Reshaping a nanobody against a STAS/SEC14 domain

The starting design is a nanobody that lies across a helix and a neighboring strand of its target, a STAS/SEC14 domain-containing protein from Deferribacter. Every structure and outcome here is computed, and nothing rests on a binding measurement.

Target sequence: MDRLQVISHKGKTIIYLDFSKATPMEFYQLIEEGKKVISSLQKGSVYTLVNVTDLMGGKEQQLALKDFAEHNKPFVKVGAVVGVTGWRKAVYSLILRLTGRKNLKLCNTLEEAKDWLATQ

Starting design: QVQLVESGGGLVQAGGTLKLSCAASGSIADVLNLAWYRQAPGKQRELVASISQSGKALYADSVKGRFTISKDNAENTLYLRMNSLKPEDTAVYYCKAKRSYQALLLNYWGQGTQVTVSS

This is the structural model for those sequences.
């Protein structure tokens, strides 16, 4: 299954980015593709769902995720993130602080995230 | 709609070189991502190399340093130069294009070209 998908859920179009268990090649490919797709859409209009379940990576990947969040900020209306557990919670909080993102929600499951996005 | 046609496969001795081509029926300058995948008998199809719209190339560890992906936007053609071929590179190689149109993602696959590396 492709890691970048456009899904329709209860009338909402959501850009789904599946970083789960990604290899470094898959991770950077998805970053590049995600940036292009999101920046091609109207500013302030994009609904995103990001899955980082079991994503492994060090400081380099963490910095790439910060850059990704910053790049996407002017385009995203609201976003949901799934898979933020353990040490990833501290990274997530730091990214929010450094980028000023206020339009992201942590969800426990993909279905919860899709349902929440559909109410927004 | 984009059609993709691979060519350049064949039988080659280990250590040899092949260059695969993937001719597209339309413009590739604005596609989101172009990639080569391969599938050996009994295995899942795996990503080998990709090149982004901006020209950034990425490689699987198993081929890094031996394979080179490139594209020619004027010729609407994607290439894979394969050097230092090994028997484990034997597979059907597929070209893939991913296009974004508004909020729609479209994936196009070629029919595949067989690469066989003899020991």
């Amino acid at each position: 299954m492709d890691r970048l998908q456009v899904i329709s859920h209860k009338g909402k179009t959501i850009i789904y980015l599946d970083f789960s268990k990604a290899t470094p090649m898959e991770f950077y490919q998805l970053i590049e593709e995600g940036k292009k797709v999101i920046s091609s859409l109207q500013k302030g209009s994009v609904y995103t769902l990001v899955n980082v379940t079991d994503l492994m990576g060090g400081k380099e990947q963490q910095l790439a995720l910060k850059d990704f969040a910053e790049h996407n900020k002017p385009f995203v209306k609201v976003g949901a993130v799934v898979g933020v557990t353990g040490w990833r919670k501290a990274v997530y909080s730091l990214i929010l602080r450094l980028t000023g993102r206020k339009n992201l929600k942590l969800c426990n499951t993909l279905e919860e995230a899709k349902d929440w996005l559909a109410t927004q | 709609q984009v059609q993709l046609v691979e060519s350049g496969g064949g039988l080659v001795q280990a250590g040899g070189t092949l260059k695969l081509s993937c001719a597209a029926s339309g413009s590739i300058a604005d596609v989101l991502n172009l990639a080569w995948y391969r599938q050996a008998p009994g295995k899942q199809r795996e990503l080998v190399a990709s090149i982004s719209q901006s020209g950034k190339a990425l490689y699987a560890d198993s081929v890094k340093g031996r394979f080179t992906i490139s594209k020619d936007n004027a010729e609407n053609t994607l290439y894979l130069r394969m050097n230092s071929l090994k028997p484990e590179d034997t597979a059907v190689y597929y070209c893939k294009a991913k296009r974004s149109y508004q909020a729609l993602l479209l994936n196009y696959w070629g029919q595949g070209t067989q690469v066989t590396v003899s020991s």

Numbering is sequential along each chain and follows no antibody scheme. On the helix, the binder's L47 (framework) rests against target M25, and its L58 (CDR2) covers target M25, Y28 and Q29. In CDR1, L32 lies against target E33, K36 and V37, while N33 touches target E33 and hydrogen-bonds to target Q29. CDR3 reaches toward the strand: K96 forms a salt bridge with target D2, K98 bridges target D2 and E33, and L105 lies along target L4, Q5 and V6. All substitutions are in the binder, and each trial modifies and is compared with the incumbent, the best design so far.

Trial 1 is K98→Y/S100→W in CDR3. K98 pairs with target D2 and E33, while S100 only grazes target V37 and S40. Predicted binding is greatly reduced, and the model cannot place the binder reliably. Losing the charge between two acids is a plausible cause, though the bulky tryptophan may contribute.

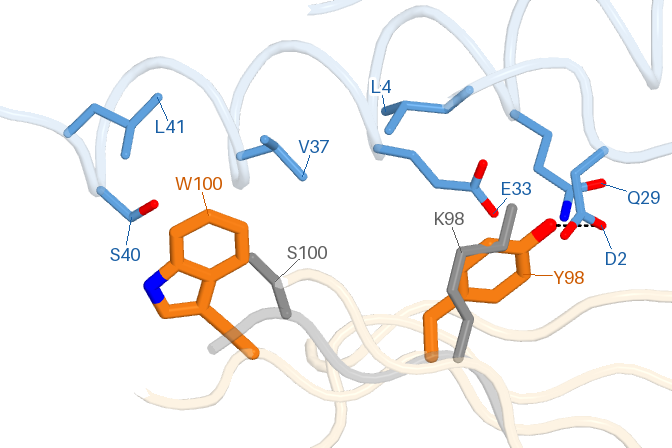
K98→Y/S100→W near target D2, E33, V37 and S40, with old side chains gray, new ones orange and target residues blue. These views use one predicted model apiece and draw its polar contacts as dashes; the text counts only contacts that most of the models share.

Trial 2, K56→G/K98→L, replaces the same bridging lysine and a CDR2 lysine that brushes target E32. The pair is computed to be strongly unfavorable, with no dependable binding geometry. Two positive charges disappear opposite an acidic surface, which probably weakens the attraction.

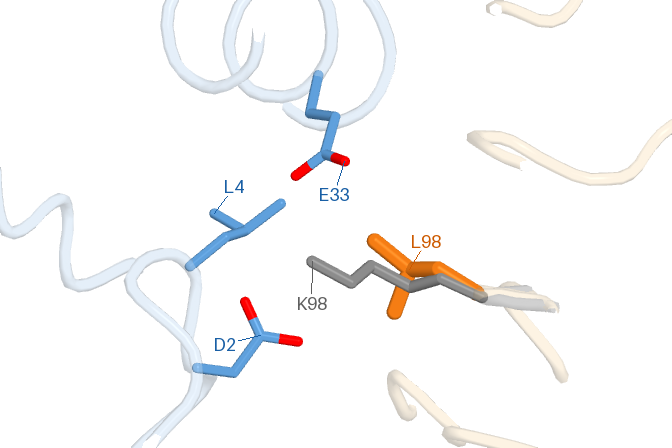
K98→L with target D2, L4 and E33.

In trial 3, S52→K/K98→W, a CDR2 serine at the edge of target E32 becomes lysine, and the partner of target D2 and E33 becomes tryptophan. Predicted affinity decreases sharply, and the complex is uncertain. A charge added here apparently cannot make up for the change at position 98.

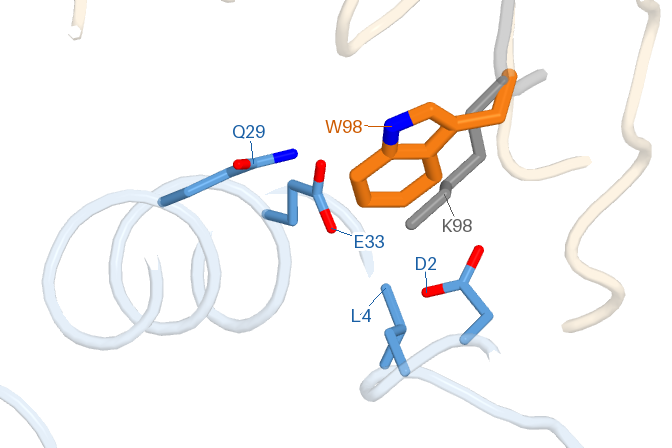
K98→W with target D2, L4, Q29 and E33.

Trial 4 is L58→F, enlarging the CDR2 side chain that covers target M25, Y28 and Q29. It is predicted to be deleterious. The ring keeps those neighbors and adds target E32, and binder A60 meets target M25. Binder N33 shifts its hydrogen bond to target E33, while binder S50 takes over target Q29. These contacts do not explain the loss: touching more of the target is no guarantee of improvement.

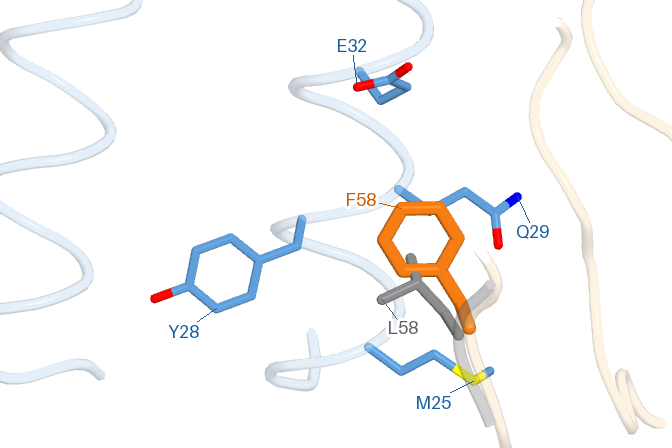
L58→F with target M25, Y28, Q29 and E32.

Trial 5, K96→P/N107→V, changes two CDR3 neighbors of target D2, the first salt-bridged to it and the second barely in reach. By the model, this variant is far less likely to bind and has no settled position. Proline removes the charge and restricts the backbone, so it may distort the base of the loop, but its effect cannot be separated from the valine's.

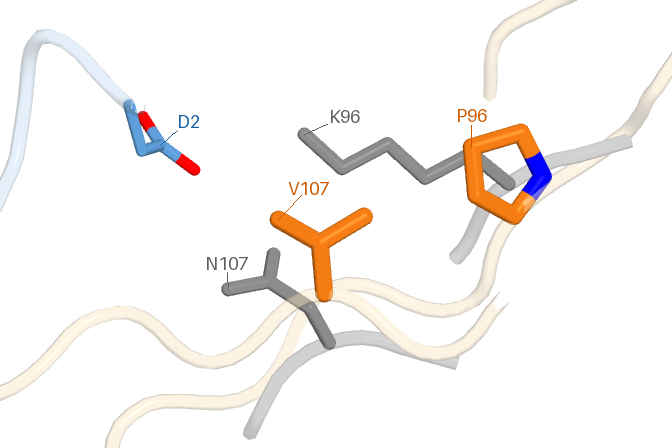
K96→P/N107→V with target D2.

Trial 6 makes S50→I/Y59→F in CDR2. Both old residues lightly touch target M25, and S50 also approaches target Q29. Predicted binding is much reduced, and no trustworthy arrangement emerges. Each substitution removes a hydroxyl, and the branched isoleucine might crowd its surroundings, but such faint original contacts leave the cause open.

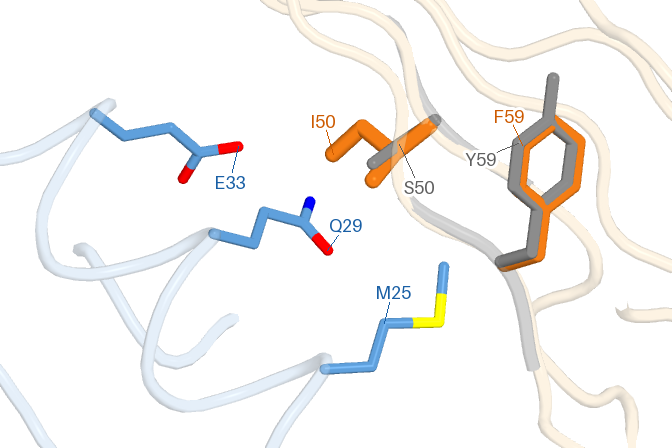
S50→I/Y59→F with target M25, Q29 and E33.

Trial 7, S50→T/L105→F, alters the serine near target M25 and Q29 and the leucine along target L4, Q5 and V6. The combination is computed to be highly unfavorable, leaving the binder's placement unresolved. The ring may fit the strand poorly, or position 50 may dislike branching next to the backbone, a feature threonine shares with isoleucine.

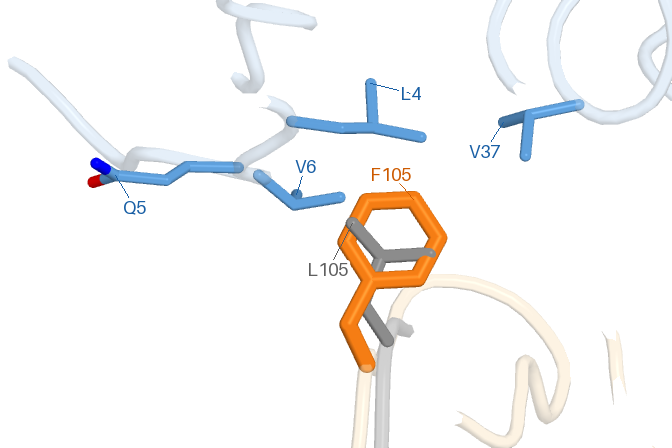
L105→F with target L4, Q5, V6 and V37.

Trial 8 is S50→T/K98→I, changing that same serine and the lysine between target D2 and E33. Predicted affinity decreases steeply, and the model finds no convincing complex. Isoleucine can mimic some of lysine's hydrocarbon but cannot form its salt bridges. That may explain the result, although threonine remains a suspect too.

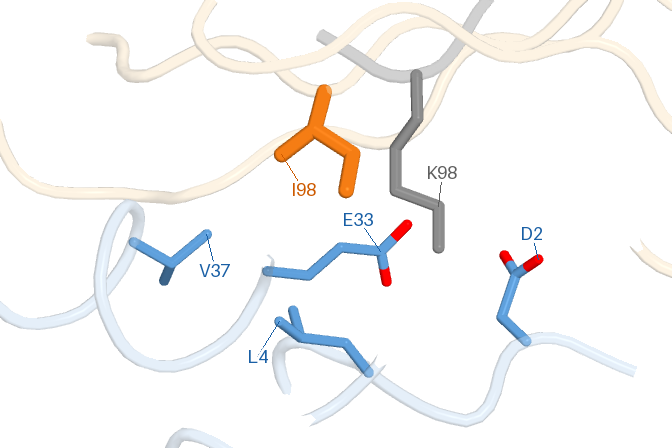
K98→I with target D2, L4, E33 and V37.

Trial 9, Y59→Q/S100→L, involves two marginal contacts, Y59 with target M25 and S100 with target V37 and S40. The variant is less likely to bind, by the model. L100 settles against target V37 and binder S50 gains a hydrogen bond to target Q29, while Q59 stays peripheral. Losing the tyrosine may cost CDR2 some internal support, but the interface shows no clear cause.

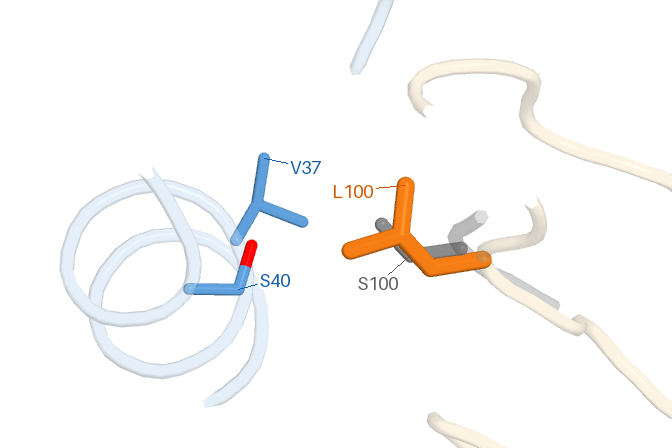
S100→L with target V37 and S40.

Trial 10 is S50→M/L105→I, at the serine near target M25 and Q29 and the leucine on the target strand. Predicted binding is essentially unchanged, so the starting design stays. M50 presses on target Q29, and I105 keeps target L4 and V6 but not Q5. Binder D30 (through a backbone interaction), N33 and S52 gain hydrogen bonds to target K36, E33 and E32, respectively. Meanwhile, binder N33 loses its original bond and packing, and binder L47 leaves target M25. The gains and losses seem to cancel, and size alone evidently does not exclude a residue from position 50.

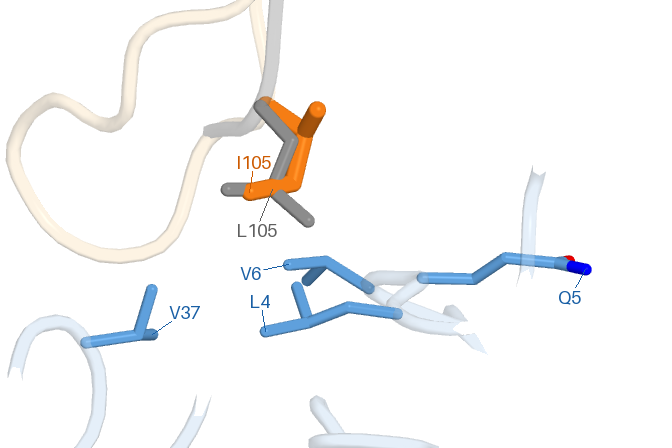
L105→I with target L4, Q5, V6 and V37.

Trial 11, S54→Y, puts a ring on a CDR2 position that skims target E32. It is computed to be unfavorable. The tyrosine makes only glancing contact with target K36, so it probably adds bulk without useful packing.

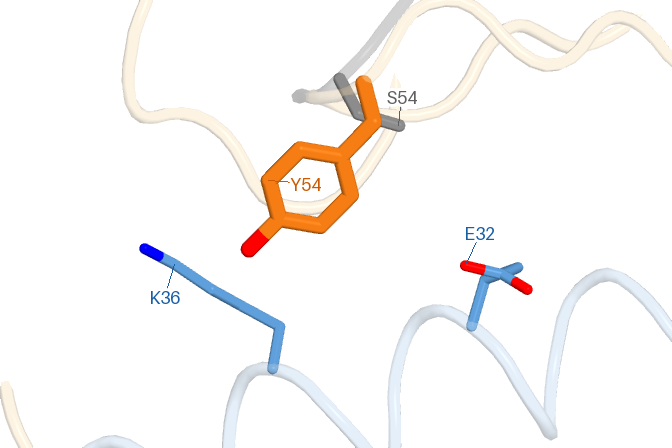
S54→Y with target E32 and K36.

Trial 12 makes S54→R/Y59→V, at residues just within reach of target E32 and M25, respectively. The pair is predicted to be severely deleterious, and the binding mode becomes uncertain. Arginine near a glutamate looks attractive, but proximity does not ensure a salt bridge. Either substitution could be responsible, perhaps by disturbing CDR2.

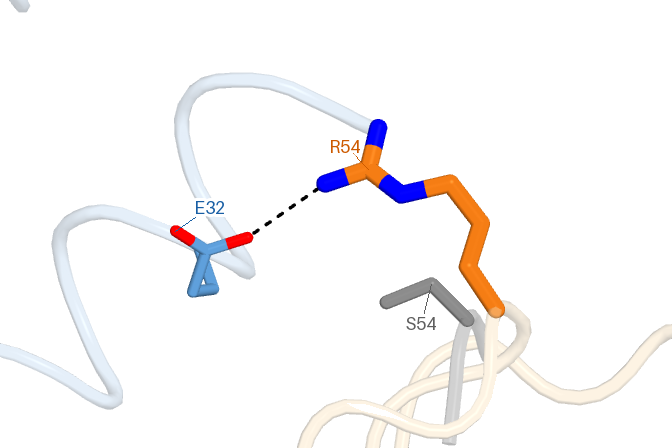
S54→R with target E32.

Trial 13 is K98→Y alone, replacing the partner of target D2 and E33. By the model, the variant is far less likely to bind, and it cannot be docked with confidence. This isolates position 98 as sufficient for a large loss. Tyrosine, leucine, tryptophan and isoleucine differ in shape but all lack a positive charge, which suggests that this site needs one.

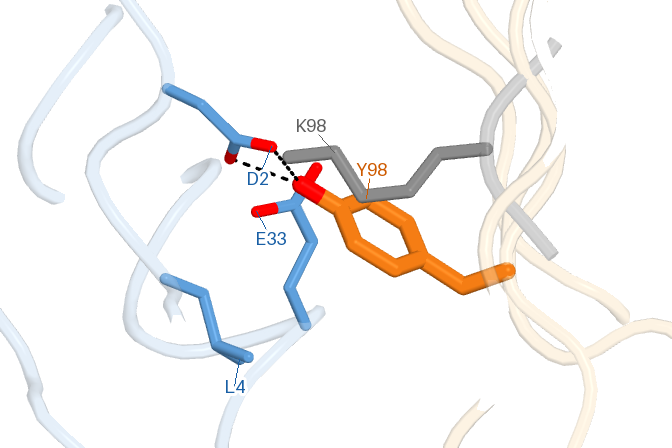
K98→Y with target D2, L4 and E33.

Trial 14, S100→F, changes the CDR3 serine that grazes target V37 and S40. Predicted affinity increases, and the variant becomes the incumbent. The ring nestles against target V6, V37 and L41, probably burying a nonpolar patch between strand and helix that serine could not cover. Tryptophan and leucine were tried here only alongside other substitutions, which may have masked any benefit.

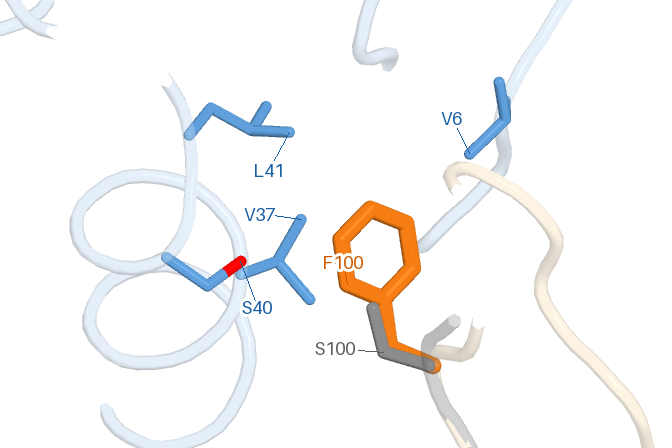
S100→F with target V6, V37, S40 and L41.

Trial 15 adds L32→I/L104→V. In CDR1, L32 lies against target E33, K36 and V37, whereas L104 in CDR3 has no persistent target contact. The pair is predicted to be beneficial and is carried forward with F100. I32 retains target E33 and K36 but not V37, and binder N33 gains a hydrogen bond to target E33. Isoleucine may position its neighbor better, though V104 could also act through loop shape.

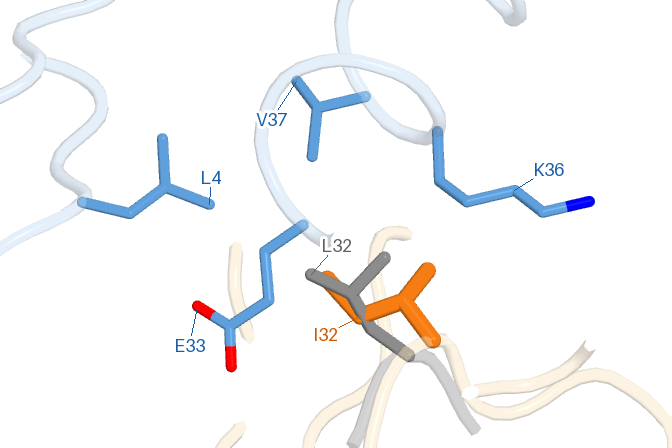
L32→I with target L4, E33, K36 and V37.

Trial 16, S50→L/L105→F, returns to the serine beside target M25 and Q29 and the leucine on target L4, Q5 and V6. Predicted binding is greatly reduced. L50 meets target Q29, and F105 adds target V37 to the strand contacts. However, binder K96 loses its salt bridge with target D2, and binder N33 and L58 lose their packing against target E33 and M25, respectively. The new side chains may gain local contact by pushing the rest of the interface out of alignment.

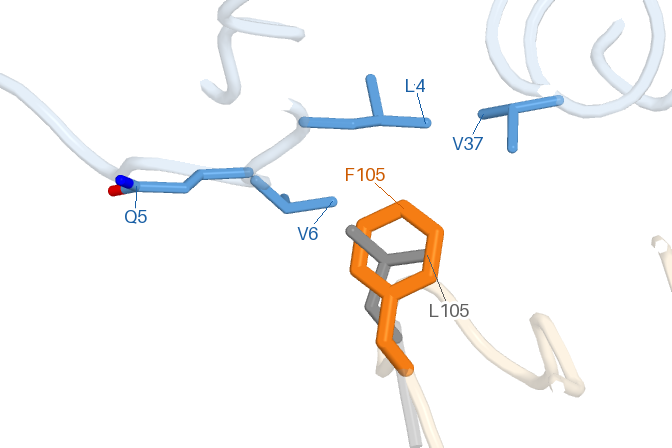
L105→F with target L4, Q5, V6 and V37.

Trial 17 is Q53→S/A103→L. Q53 in CDR2 brushes target K36, and A103 in CDR3 brushes target V6. The combination is computed to be favorable, and both substitutions join the incumbent. S53 sits against target K36, while L103 lightly touches target V6, T13 and L41. Binder I32 now reaches target V37, binder S52 rests on target E32, and binder N107 hydrogen-bonds to target D2. The smaller serine may let CDR2 approach the helix while leucine shelters the rim of the nonpolar patch, but neither can be credited alone.

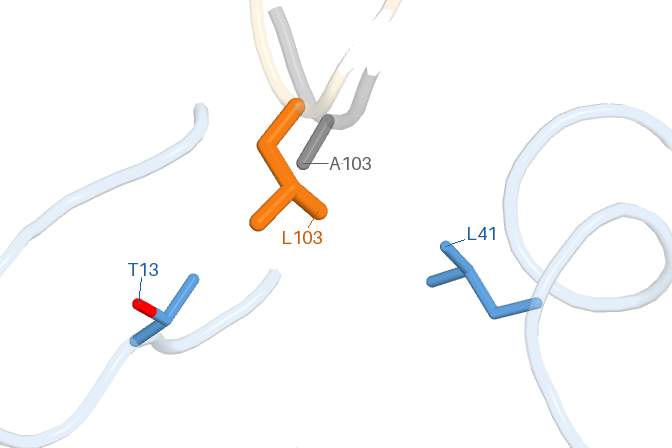
A103→L with target T13 and L41.

Trial 18, N33→S/L58→A, shortens the CDR1 residue bonded to target E33 and the CDR2 residue covering target M25, Y28 and Q29. It is predicted to be roughly neutral and is not kept. S33 preserves both the hydrogen bond and the packing, whereas A58 scarcely reaches target M25. Binder S50 closes on target Q29, and binder K56 comes near the like-charged target K35. The leucine's packing seems dispensable here, unless the serine compensates for it.

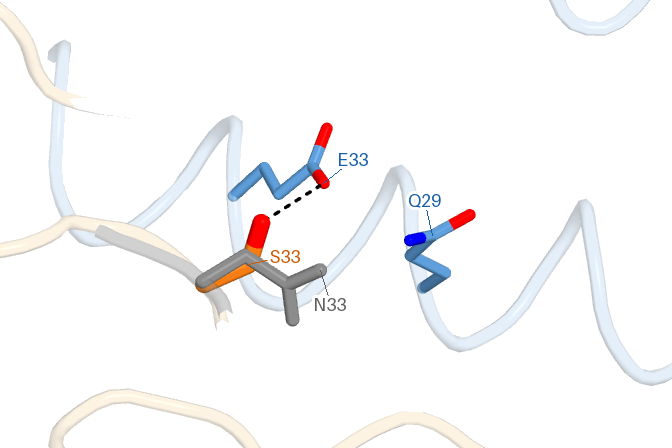
N33→S with target Q29 and E33.

Trial 19 is K56→V, at a CDR2 lysine that in the incumbent lies against target E32 and forms a salt bridge with it. Predicted binding is about unchanged, and the incumbent stands. Valine keeps the packing without the charge, and binder K96 also loses its bridge to target D2. These two ion pairs apparently contribute little on balance, perhaps because water competes well for them.

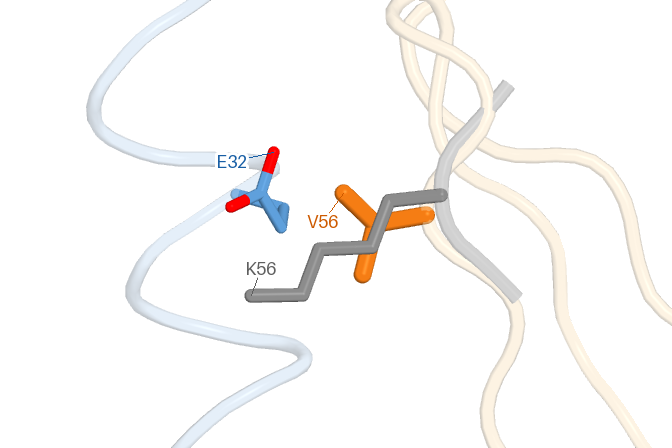
K56→V with target E32.

The best design overall is the one from trial 17, carrying L32→I/Q53→S/S100→F/A103→L/L104→V. Its predicted binding is greatly improved over the start, and the model is confident of its interface.

Final design: QVQLVESGGGLVQAGGTLKLSCAASGSIADVINLAWYRQAPGKQRELVASISSSGKALYADSVKGRFTISKDNAENTLYLRMNSLKPEDTAVYYCKAKRFYQLVLLNYWGQGTQVTVSS

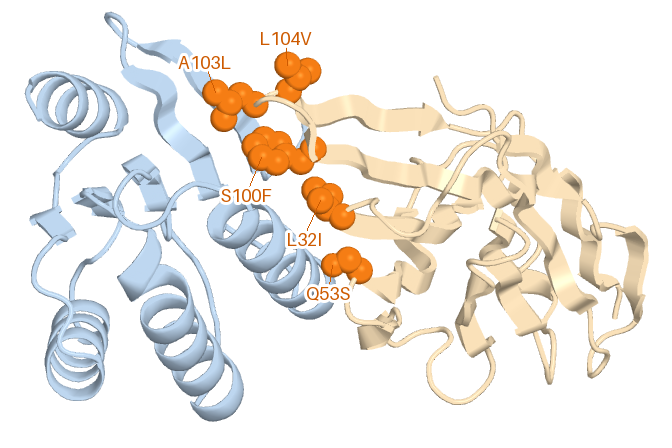
The final complex, with the target pale blue, the binder pale orange and side chains that differ from the start as orange spheres.

The predictions favor a binder that joins the target's acidic site to its nonpolar patch. The clearest preferences are lysine at binder position 98, between target D2 and E33, and a large hydrophobic side chain, here phenylalanine, at 100 against target V37 and L41. Around these they favor an aliphatic residue at 105 on the strand and a small hydrogen-bonding residue at 33 facing target E33. Binder I32 with V104, and S53 with L103, are supported only as pairs. Binder L47 and L58 cover the helix near target M25, K96 and N107 engage target D2, and K56 meets target E32, although the packing at 58 and the salt bridges at 56 and 96 appear negotiable.

The predictions argue against uncharged replacements at binder position 98, phenylalanine at 58 and tyrosine at 54. On the weaker evidence of paired substitutions, they also discourage phenylalanine at 105, proline at 96, branched side chains at 50 and replacing Y59. Added bulk is favored where there is nonpolar surface left to cover, and is best avoided where it would disturb contacts already in place.